# Varying a nanobody against aspartate 1-decarboxylase

The starting design was a nanobody (VHH) whose three binding loops, the CDRs, sat against a patch of strands and loops on its target, aspartate 1-decarboxylase. All structures and effects on binding described here came from computation, not experiment.

Target sequence: MLVSMLRAKLHQARVTGADINYVGSITIDQDLLREVGMVPYERVLIASIESGARFETYIIEGPAGSGVIELNGAAARLVDIGDRLIIMAFTLSPFPPPKEWAPRVVVLDEKNQVVSVASEGVFPDATGN

Starting nanobody: QVQLVETGGGLVQPGGSLRLSCTASGFDFSKYSMNWVRQAPGKGLEWLSGIIGFVDRPYYVDSVKGRFTISRDNAKNTLYLQMNSLQPDDTAVYFCARSGRSYTRNPGAFDYWGQGTQVTVSS

The predicted pose of the binder on its target:
Amino acid sequence: MLVSMLRAKLHQARVTGADINYVGSITIDQDLLREVGMVPYERVLIASIESGARFETYIIEGPAGSGVIELNGAAARLVDIGDRLIIMAFTLSPFPPPKEWAPRVVVLDEKNQVVSVASEGVFPDATGN
Amino acid sequence: QVQLVETGGGLVQPGGSLRLSCTASGFDFSKYSMNWVRQAPGKGLEWLSGIIGFVDRPYYVDSVKGRFTISRDNAKNTLYLQMNSLQPDDTAVYFCARSGRSYTRNPGAFDYWGQGTQVTVSS
């Protein structure tokens, strides 16, 4: 039996752009992806704090160090520039999951700079760290 | 009525400096990515630098890195380009332009433009 577990979260990512006319995706600064352990084309669940919208899309890599968080396609109707997003990635774990499950959480400031890596504990499949 | 007005152009000697200004009105300036583009005599448009809306991150074409600095003052609705170590091939009309996208180097993606300001680098 497999259970879907939160493995990574990019917390309070500020929307920098929204382009309704392109293929549905979220463009994320490559440095932020590396920091939180997410990868291009990975499916993510997104929640907007300001609008209350929740939707899934896939990641496209944006320029490193740019601070870009841009929603493409229909999801662009659900957000405004400056809105705070919670971006979540999940993985499958055997049930019951390991007792020391600790997702990697990266918290951003209002300019999309990393403020903290807030998660604790051992995350068994993140290179033993 | 989105309006962009460039100022600060002029004649300068090689090795000199100029600071261009672009005053914006008619839109929420801080939310939009802003850009500088130039057009040298007889040449096409050349994108130089942008600054991403909201997060205020600058980016540059390689040929101007280290010499030009883009910045913005959101309280004054003003975009700046500090140009140092100017050379004769920097002679051009300089335009500011707005983008609805966060990150693009393509002038075809810019929706509003200023009238331009002339910069001439000559001894």
């Amino acid at each position: 039996m497999l259970v879907s577990m939160l493995r990574a979260k990019l917390h309070q990512a500020r929307v920098t752009g929204a382009d309704i006319n392109y293929v549905g995706s979220i463009t994320i600064d490559q440095d932020l992806l590396r920091e939180v352990g997410m990868v291009p084309y990975e499916r993510v669940l997104i929640a907007s704090i300001e609008s209350g919208a929740r939707f899934e899309t896939y990641i496209i890599e944006g320029p490193a160090g740019s601070g870009v968080i841009e929603l493409n396609g229909a999801a662009a109707r659900l957000v405004d520039i400056g809105d705070r997003l919670i971006i979540m990635a999940f993985t499958l774990s055997p049930f019951p999951p390991p007792k020391e499950w600790a997702p990697r959480v990266v918290v951003l400031d209002e300019k999309n700079q990393v403020v903290s890596v807030a998660s604790e504990g051992v995350f068994p499949d993140a290179t033993g760290n | 009525q989105v309006q962009l007005v460039e100022t600060g152009g002029g004649l300068v000697q090689p090795g000199g400096s100029l600071r261009l200004s672009c005053t914006a009105s008619g839109f929420d300036f801080s939310k939009y990515s802003m850009n500088w583009v130039r057009q040298a005599p007889g040449k096409g448009l050349e994108w130089l630098s942008g600054i991403i809306g909201f997060v205020d991150r600058p980016y540059y074409v390689d040929s101007v890195k280290g010499r030009f600095t883009i910045s913005r003052d959101n309280a004054k609705n003003t975009l700046y380009l500090q140009m140092n170590s100017l050379q004769p091939d920097d002679t051009a009309v300089y335009f500011c332009a707005r983008s609805g996208r966060s990150y693009t180097r393509n002038p075809g993606a810019f929706d509003y433009w200023g009238q331009g300001t002339q910069v001439t680098v000559s001894s």

Residues are numbered sequentially along each chain, not by an antibody scheme. In the binder's CDR1, Lys31 rested on target Ile81. In CDR2, Ile52 lay against target Ser66, Phe54 against Arg14 and Gly82, and Val55, Asp56 and Arg57 gathered around target Lys111. In CDR3, Arg101 formed a salt bridge with target Asp19, Ser102 hydrogen-bonded to target Thr16, Gly17 and Glu70, and Tyr103 leaned on target Pro63. Each round tested one mutation on the working design, meaning the best design so far.

1. G53K put lysine in place of a CDR2 glycine that only grazed target Thr16. The predicted consequence for complex formation was a large loss. The variant had no reliable placement on the target, possibly because a long, charged side chain did not fit where glycine had needed almost no room. Gly53 stayed.

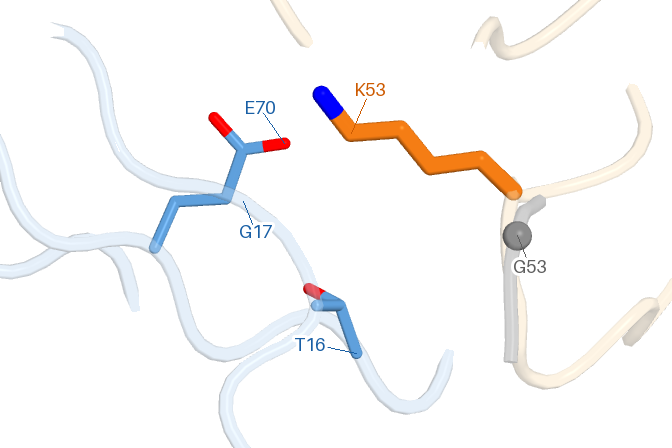
G53K near target Thr16, Gly17 and Glu70, with the old residue gray, the new one orange and the target's residues blue. Here and below, any dashes link polar atoms that lie close in one sampled model; the discussion ignores those that don't recur across predictions.

2. Y103F removed the hydroxyl from the CDR3 tyrosine resting on target Pro63. The result was a far worse predicted binder, and Tyr103 was kept. No dependable bound arrangement emerged. This suggested that the hydroxyl mattered, although the starting contacts showed no hydrogen bond from it to the target.

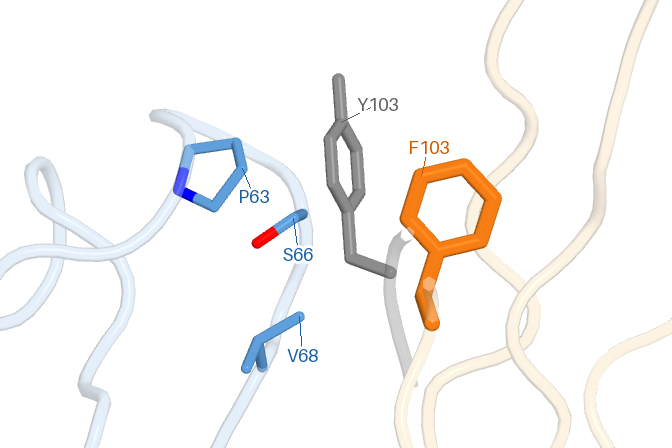
Y103F, laid onto the earlier design's pose, with target Pro63, Ser66 and Val68.

3. Y103L exchanged the same tyrosine, next to target Pro63, for a branched aliphatic residue. Relative to the working design, it sharply reduced computed binding and was dropped. Again the complex could not be placed with confidence, so hydrophobic character alone seemed insufficient here.

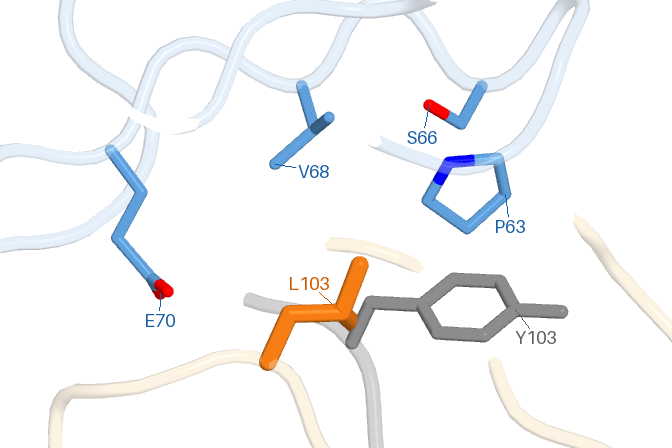
Y103L with target Pro63, Ser66, Val68 and Glu70.

4. G100R introduced arginine at a CDR3 glycine that had no lasting contact with the target. Predicted binding improved, and the mutation entered the working design. Arg100 brushed target Gly17, Ala18 and Ile81. Such light contacts explained little, but the side chain may have extended the interface, or replacing a flexible glycine may have steadied the loop.

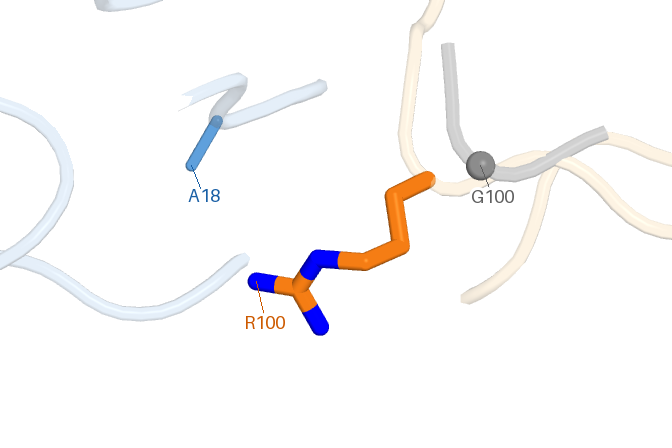
G100R beside target Ala18.

5. I52S placed a small polar residue in CDR2, where isoleucine now lightly touched target Thr16, Ser66 and Val68. The modelled effect on binding was a loss, so Ile52 remained. Ser52 made no steady contact. Binder Tyr103 gained contacts with target Ser66 and Val68, but binder Ser102 lost its packing and its hydrogen bond to target Gly17. Isoleucine's nonpolar bulk may have helped seat the neighboring CDR3.

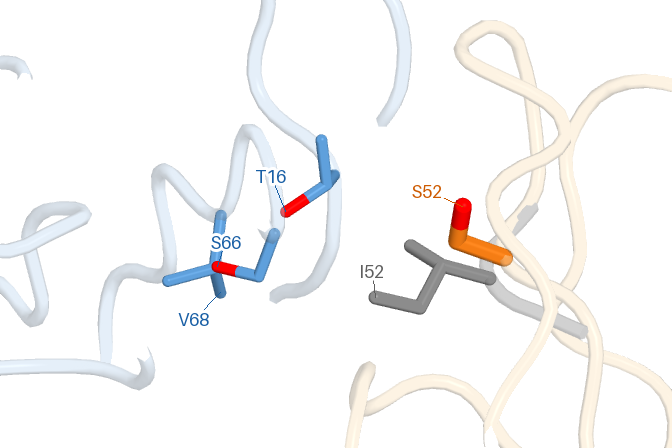
I52S with target Thr16, Ser66 and Val68.

6. S102I replaced a CDR3 serine that hydrogen-bonded to target Thr16 and Gly17, nestled against Thr16 and Val68, and bonded to Glu70 through its own backbone. This made a much worse binder in the prediction, and serine was retained. No convincing complex was found. Isoleucine has no hydroxyl to offer and probably crowded the target's backbone.

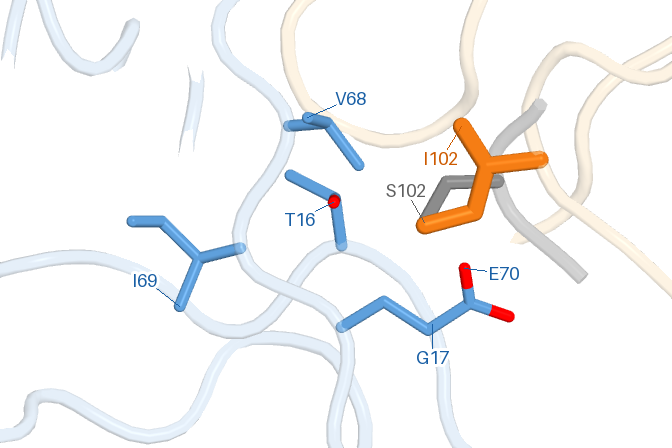
S102I among target Thr16, Gly17, Val68, Ile69 and Glu70.

7. Y103S kept a hydroxyl but removed the ring that met target Pro63. It reduced expected binding and was set aside. Ser103 and binder Ile52 both settled against target Val68, while binder Ser102 lost that contact and its hydrogen bonds to the backbone of target Thr16 and Gly17. Tyrosine therefore seemed to help position its neighbor.

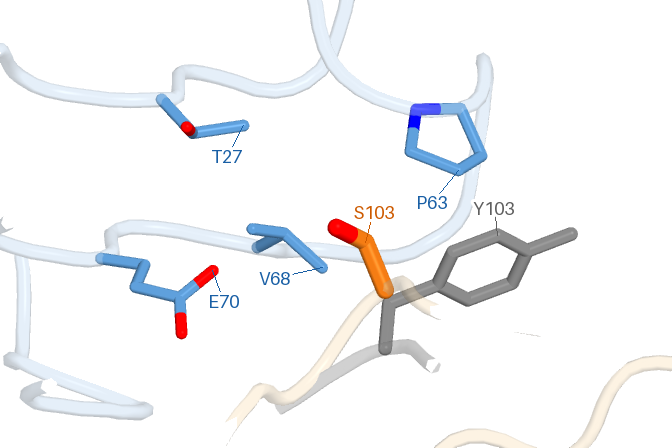
Y103S with target Thr27, Pro63, Val68 and Glu70.

8. D56E lengthened by one carbon the CDR2 aspartate that formed a salt bridge with target Lys111. Binding was predicted to improve, and Glu56 joined Arg100 in the working design. Yet glutamate only skimmed Lys111, and binder Phe54, Arg57 and Ser102 lost hydrogen bonds to target Lys111, Gly65 and the Thr16 backbone, respectively. Binder Tyr103 gained packing against target Ser66 and Val68, but the contacts did not clearly explain the gain.

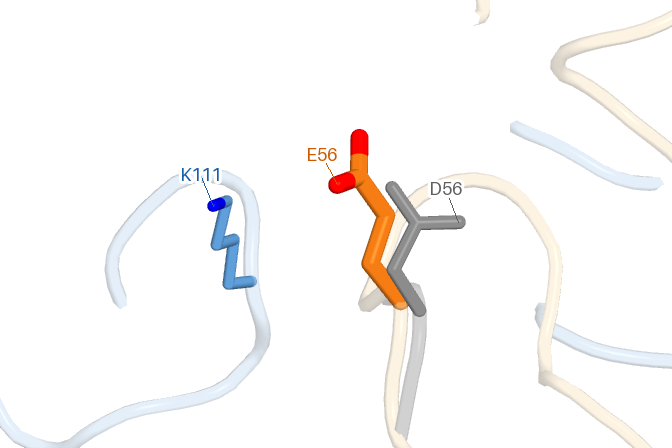
D56E beside target Lys111.

9. R57W substituted tryptophan for a CDR2 arginine that lay on target Ser66 and hydrogen-bonded to the backbone of Lys111. The computed consequence was a gain in binding, and the mutation was carried forward. Trp57 covered target Pro63 and Ser66. Binder Phe54 now pressed on target Thr16, and binder Ser102 regained bonds to the backbone of Thr16 and Gly17. Aromatic rings pack well against proline, which likely suited tryptophan to this target loop.

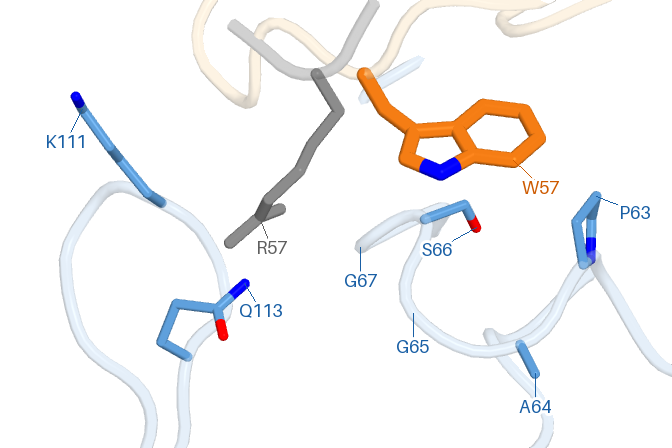
R57W with the target's Pro63 to Gly67 loop, Lys111 and Gln113.

10. S102N offered a larger polar group in place of the serine bonded to target Thr16, Gly17 and Glu70. It gave a far worse modelled binder, so Ser102 stayed. Asparagine preserved many contacts but lacked the bond to Gly17 and the side-chain bond to Glu70. Binder Arg100 lost a bond to target Ala18, and binder Arg101 switched its salt bridge from target Glu70 to Asp19. The site apparently required serine's small size as well as its polarity.

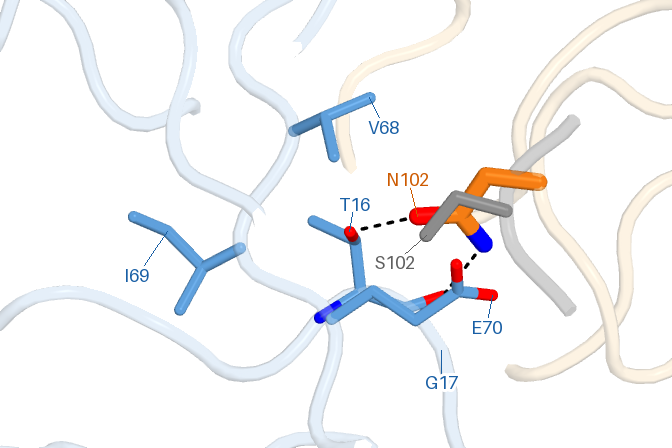
S102N among target Thr16, Gly17, Val68, Ile69 and Glu70.

11. W57T traded the tryptophan lying across target Pro63 and Ser66 for threonine. Compared with the working design, predicted binding fell, and Trp57 was kept. Thr57 touched Ser66 and hydrogen-bonded to its backbone, but did not reach Pro63. Binder Phe54 shifted from target Val15 and Thr16 to Ile81 and Gly82, and binder Lys31 paired with target Asp80. The new polar contacts seemingly could not replace the broad ring.

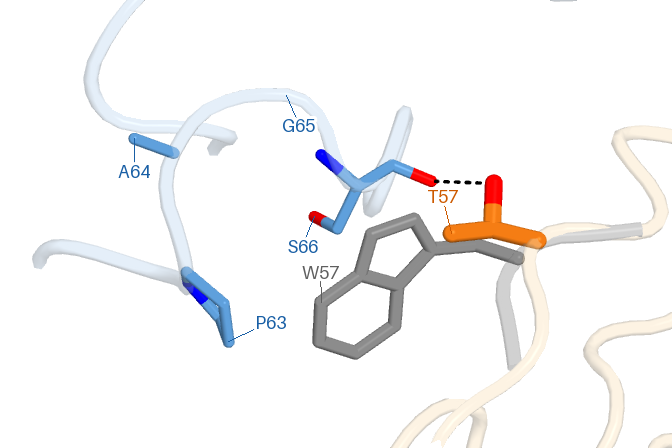
W57T with target Pro63, Ala64, Gly65 and Ser66.

12. I52N put an amide of similar size where isoleucine now rested against target Thr16. Binding was expected to deteriorate, and the mutation was discarded. Asn52 only grazed target Ser66, while binder Phe54 and Lys31 rearranged as in the preceding round. Together with I52S, this pointed to a need for nonpolar surface here.

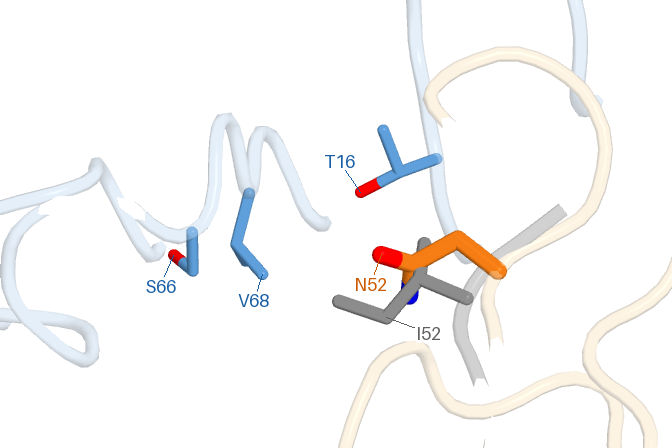
I52N with target Thr16, Ser66 and Val68.

13. Y103S was tried again, now alongside Glu56 and Trp57, with the tyrosine contacting target Pro63 and Val68. The predicted loss in binding was large, and Tyr103 remained. No trustworthy pose was obtained. The same mutation had cost less in round 7, suggesting that the interface had come to depend more on this ring.

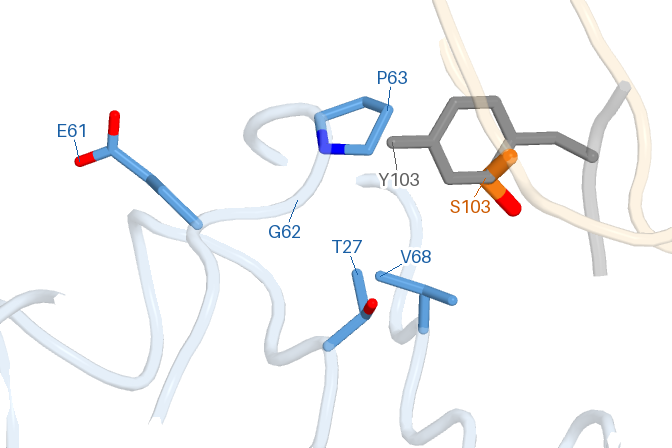
Y103S with target Thr27, Glu61, Gly62, Pro63 and Val68.

14. K31L replaced the CDR1 lysine lying against target Ile81 with leucine. There was essentially no change in computed binding, so the working design kept Lys31. Leucine made the same contact, although binder Tyr103 lost its packing against target Val68. The contact with Ile81 probably relied on hydrocarbon, which both side chains supplied, more than on charge.

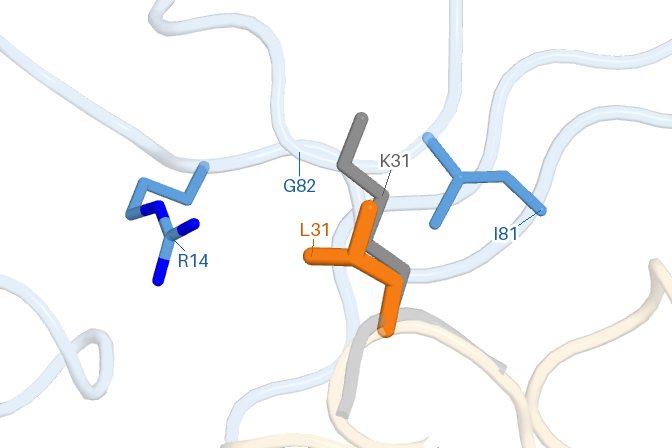
K31L with target Arg14, Ile81 and Gly82.

15. I52E brought a negative charge to the position where isoleucine met target Thr16. It greatly reduced modelled binding and was not adopted. Glu52 made only glancing contact with target Thr16, Ser66 and Val68, and binder Lys31 gained a salt bridge with target Asp80. Partly burying a carboxylate without a positive partner was a plausible cause of the loss.

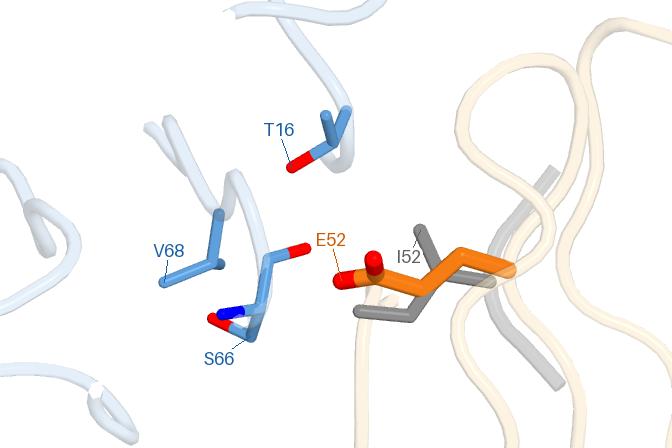
I52E with target Thr16, Ser66 and Val68.

The best design overall carried G100R, D56E and R57W, and was predicted to bind far better than the start.

Final nanobody: QVQLVETGGGLVQPGGSLRLSCTASGFDFSKYSMNWVRQAPGKGLEWLSGIIGFVEWPYYVDSVKGRFTISRDNAKNTLYLQMNSLQPDDTAVYFCARSRRSYTRNPGAFDYWGQGTQVTVSS

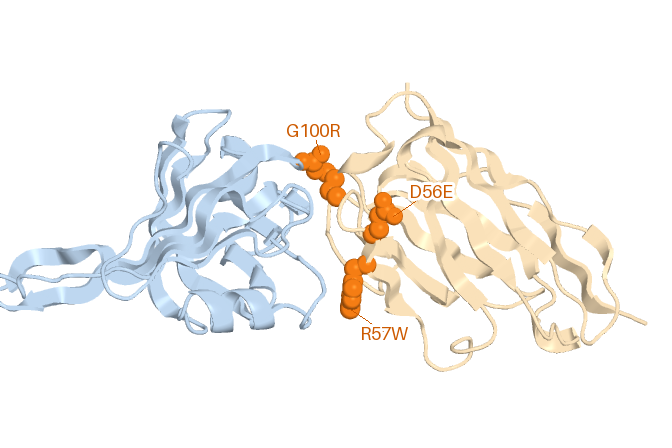
The whole final complex, with the target pale blue, the binder pale orange and the side chains changed by G100R, D56E and R57W as orange spheres.

In this confidently modelled complex, CDR3 carried the polar network. The predictions favored a small hydroxyl side chain at binder position 102, where serine bonded to target Thr16, Gly17 and Glu70, and a complete tyrosine at 103, against target Pro63 and Val68. They preferred arginine to glycine at 100, where it ultimately hydrogen-bonded to target Ala18, paired with Asp80 and lay on Ile81. Binder Arg101, never varied, formed a salt bridge with target Glu70.

In CDR2, the predictions favored packing: nonpolar isoleucine at 52 against target Thr16, and a broad aromatic ring at 57 over target Pro63 and Ser66, with the unvaried Phe54 and Val55 adding contacts. Glutamate outranked aspartate at binder position 56 for unclear reasons, while position 31 in CDR1 accepted lysine or leucine. The binder changes they disfavored were polar or charged residues at 52, lysine at 53, larger side chains at 102, and removal of either the ring or the hydroxyl at 103.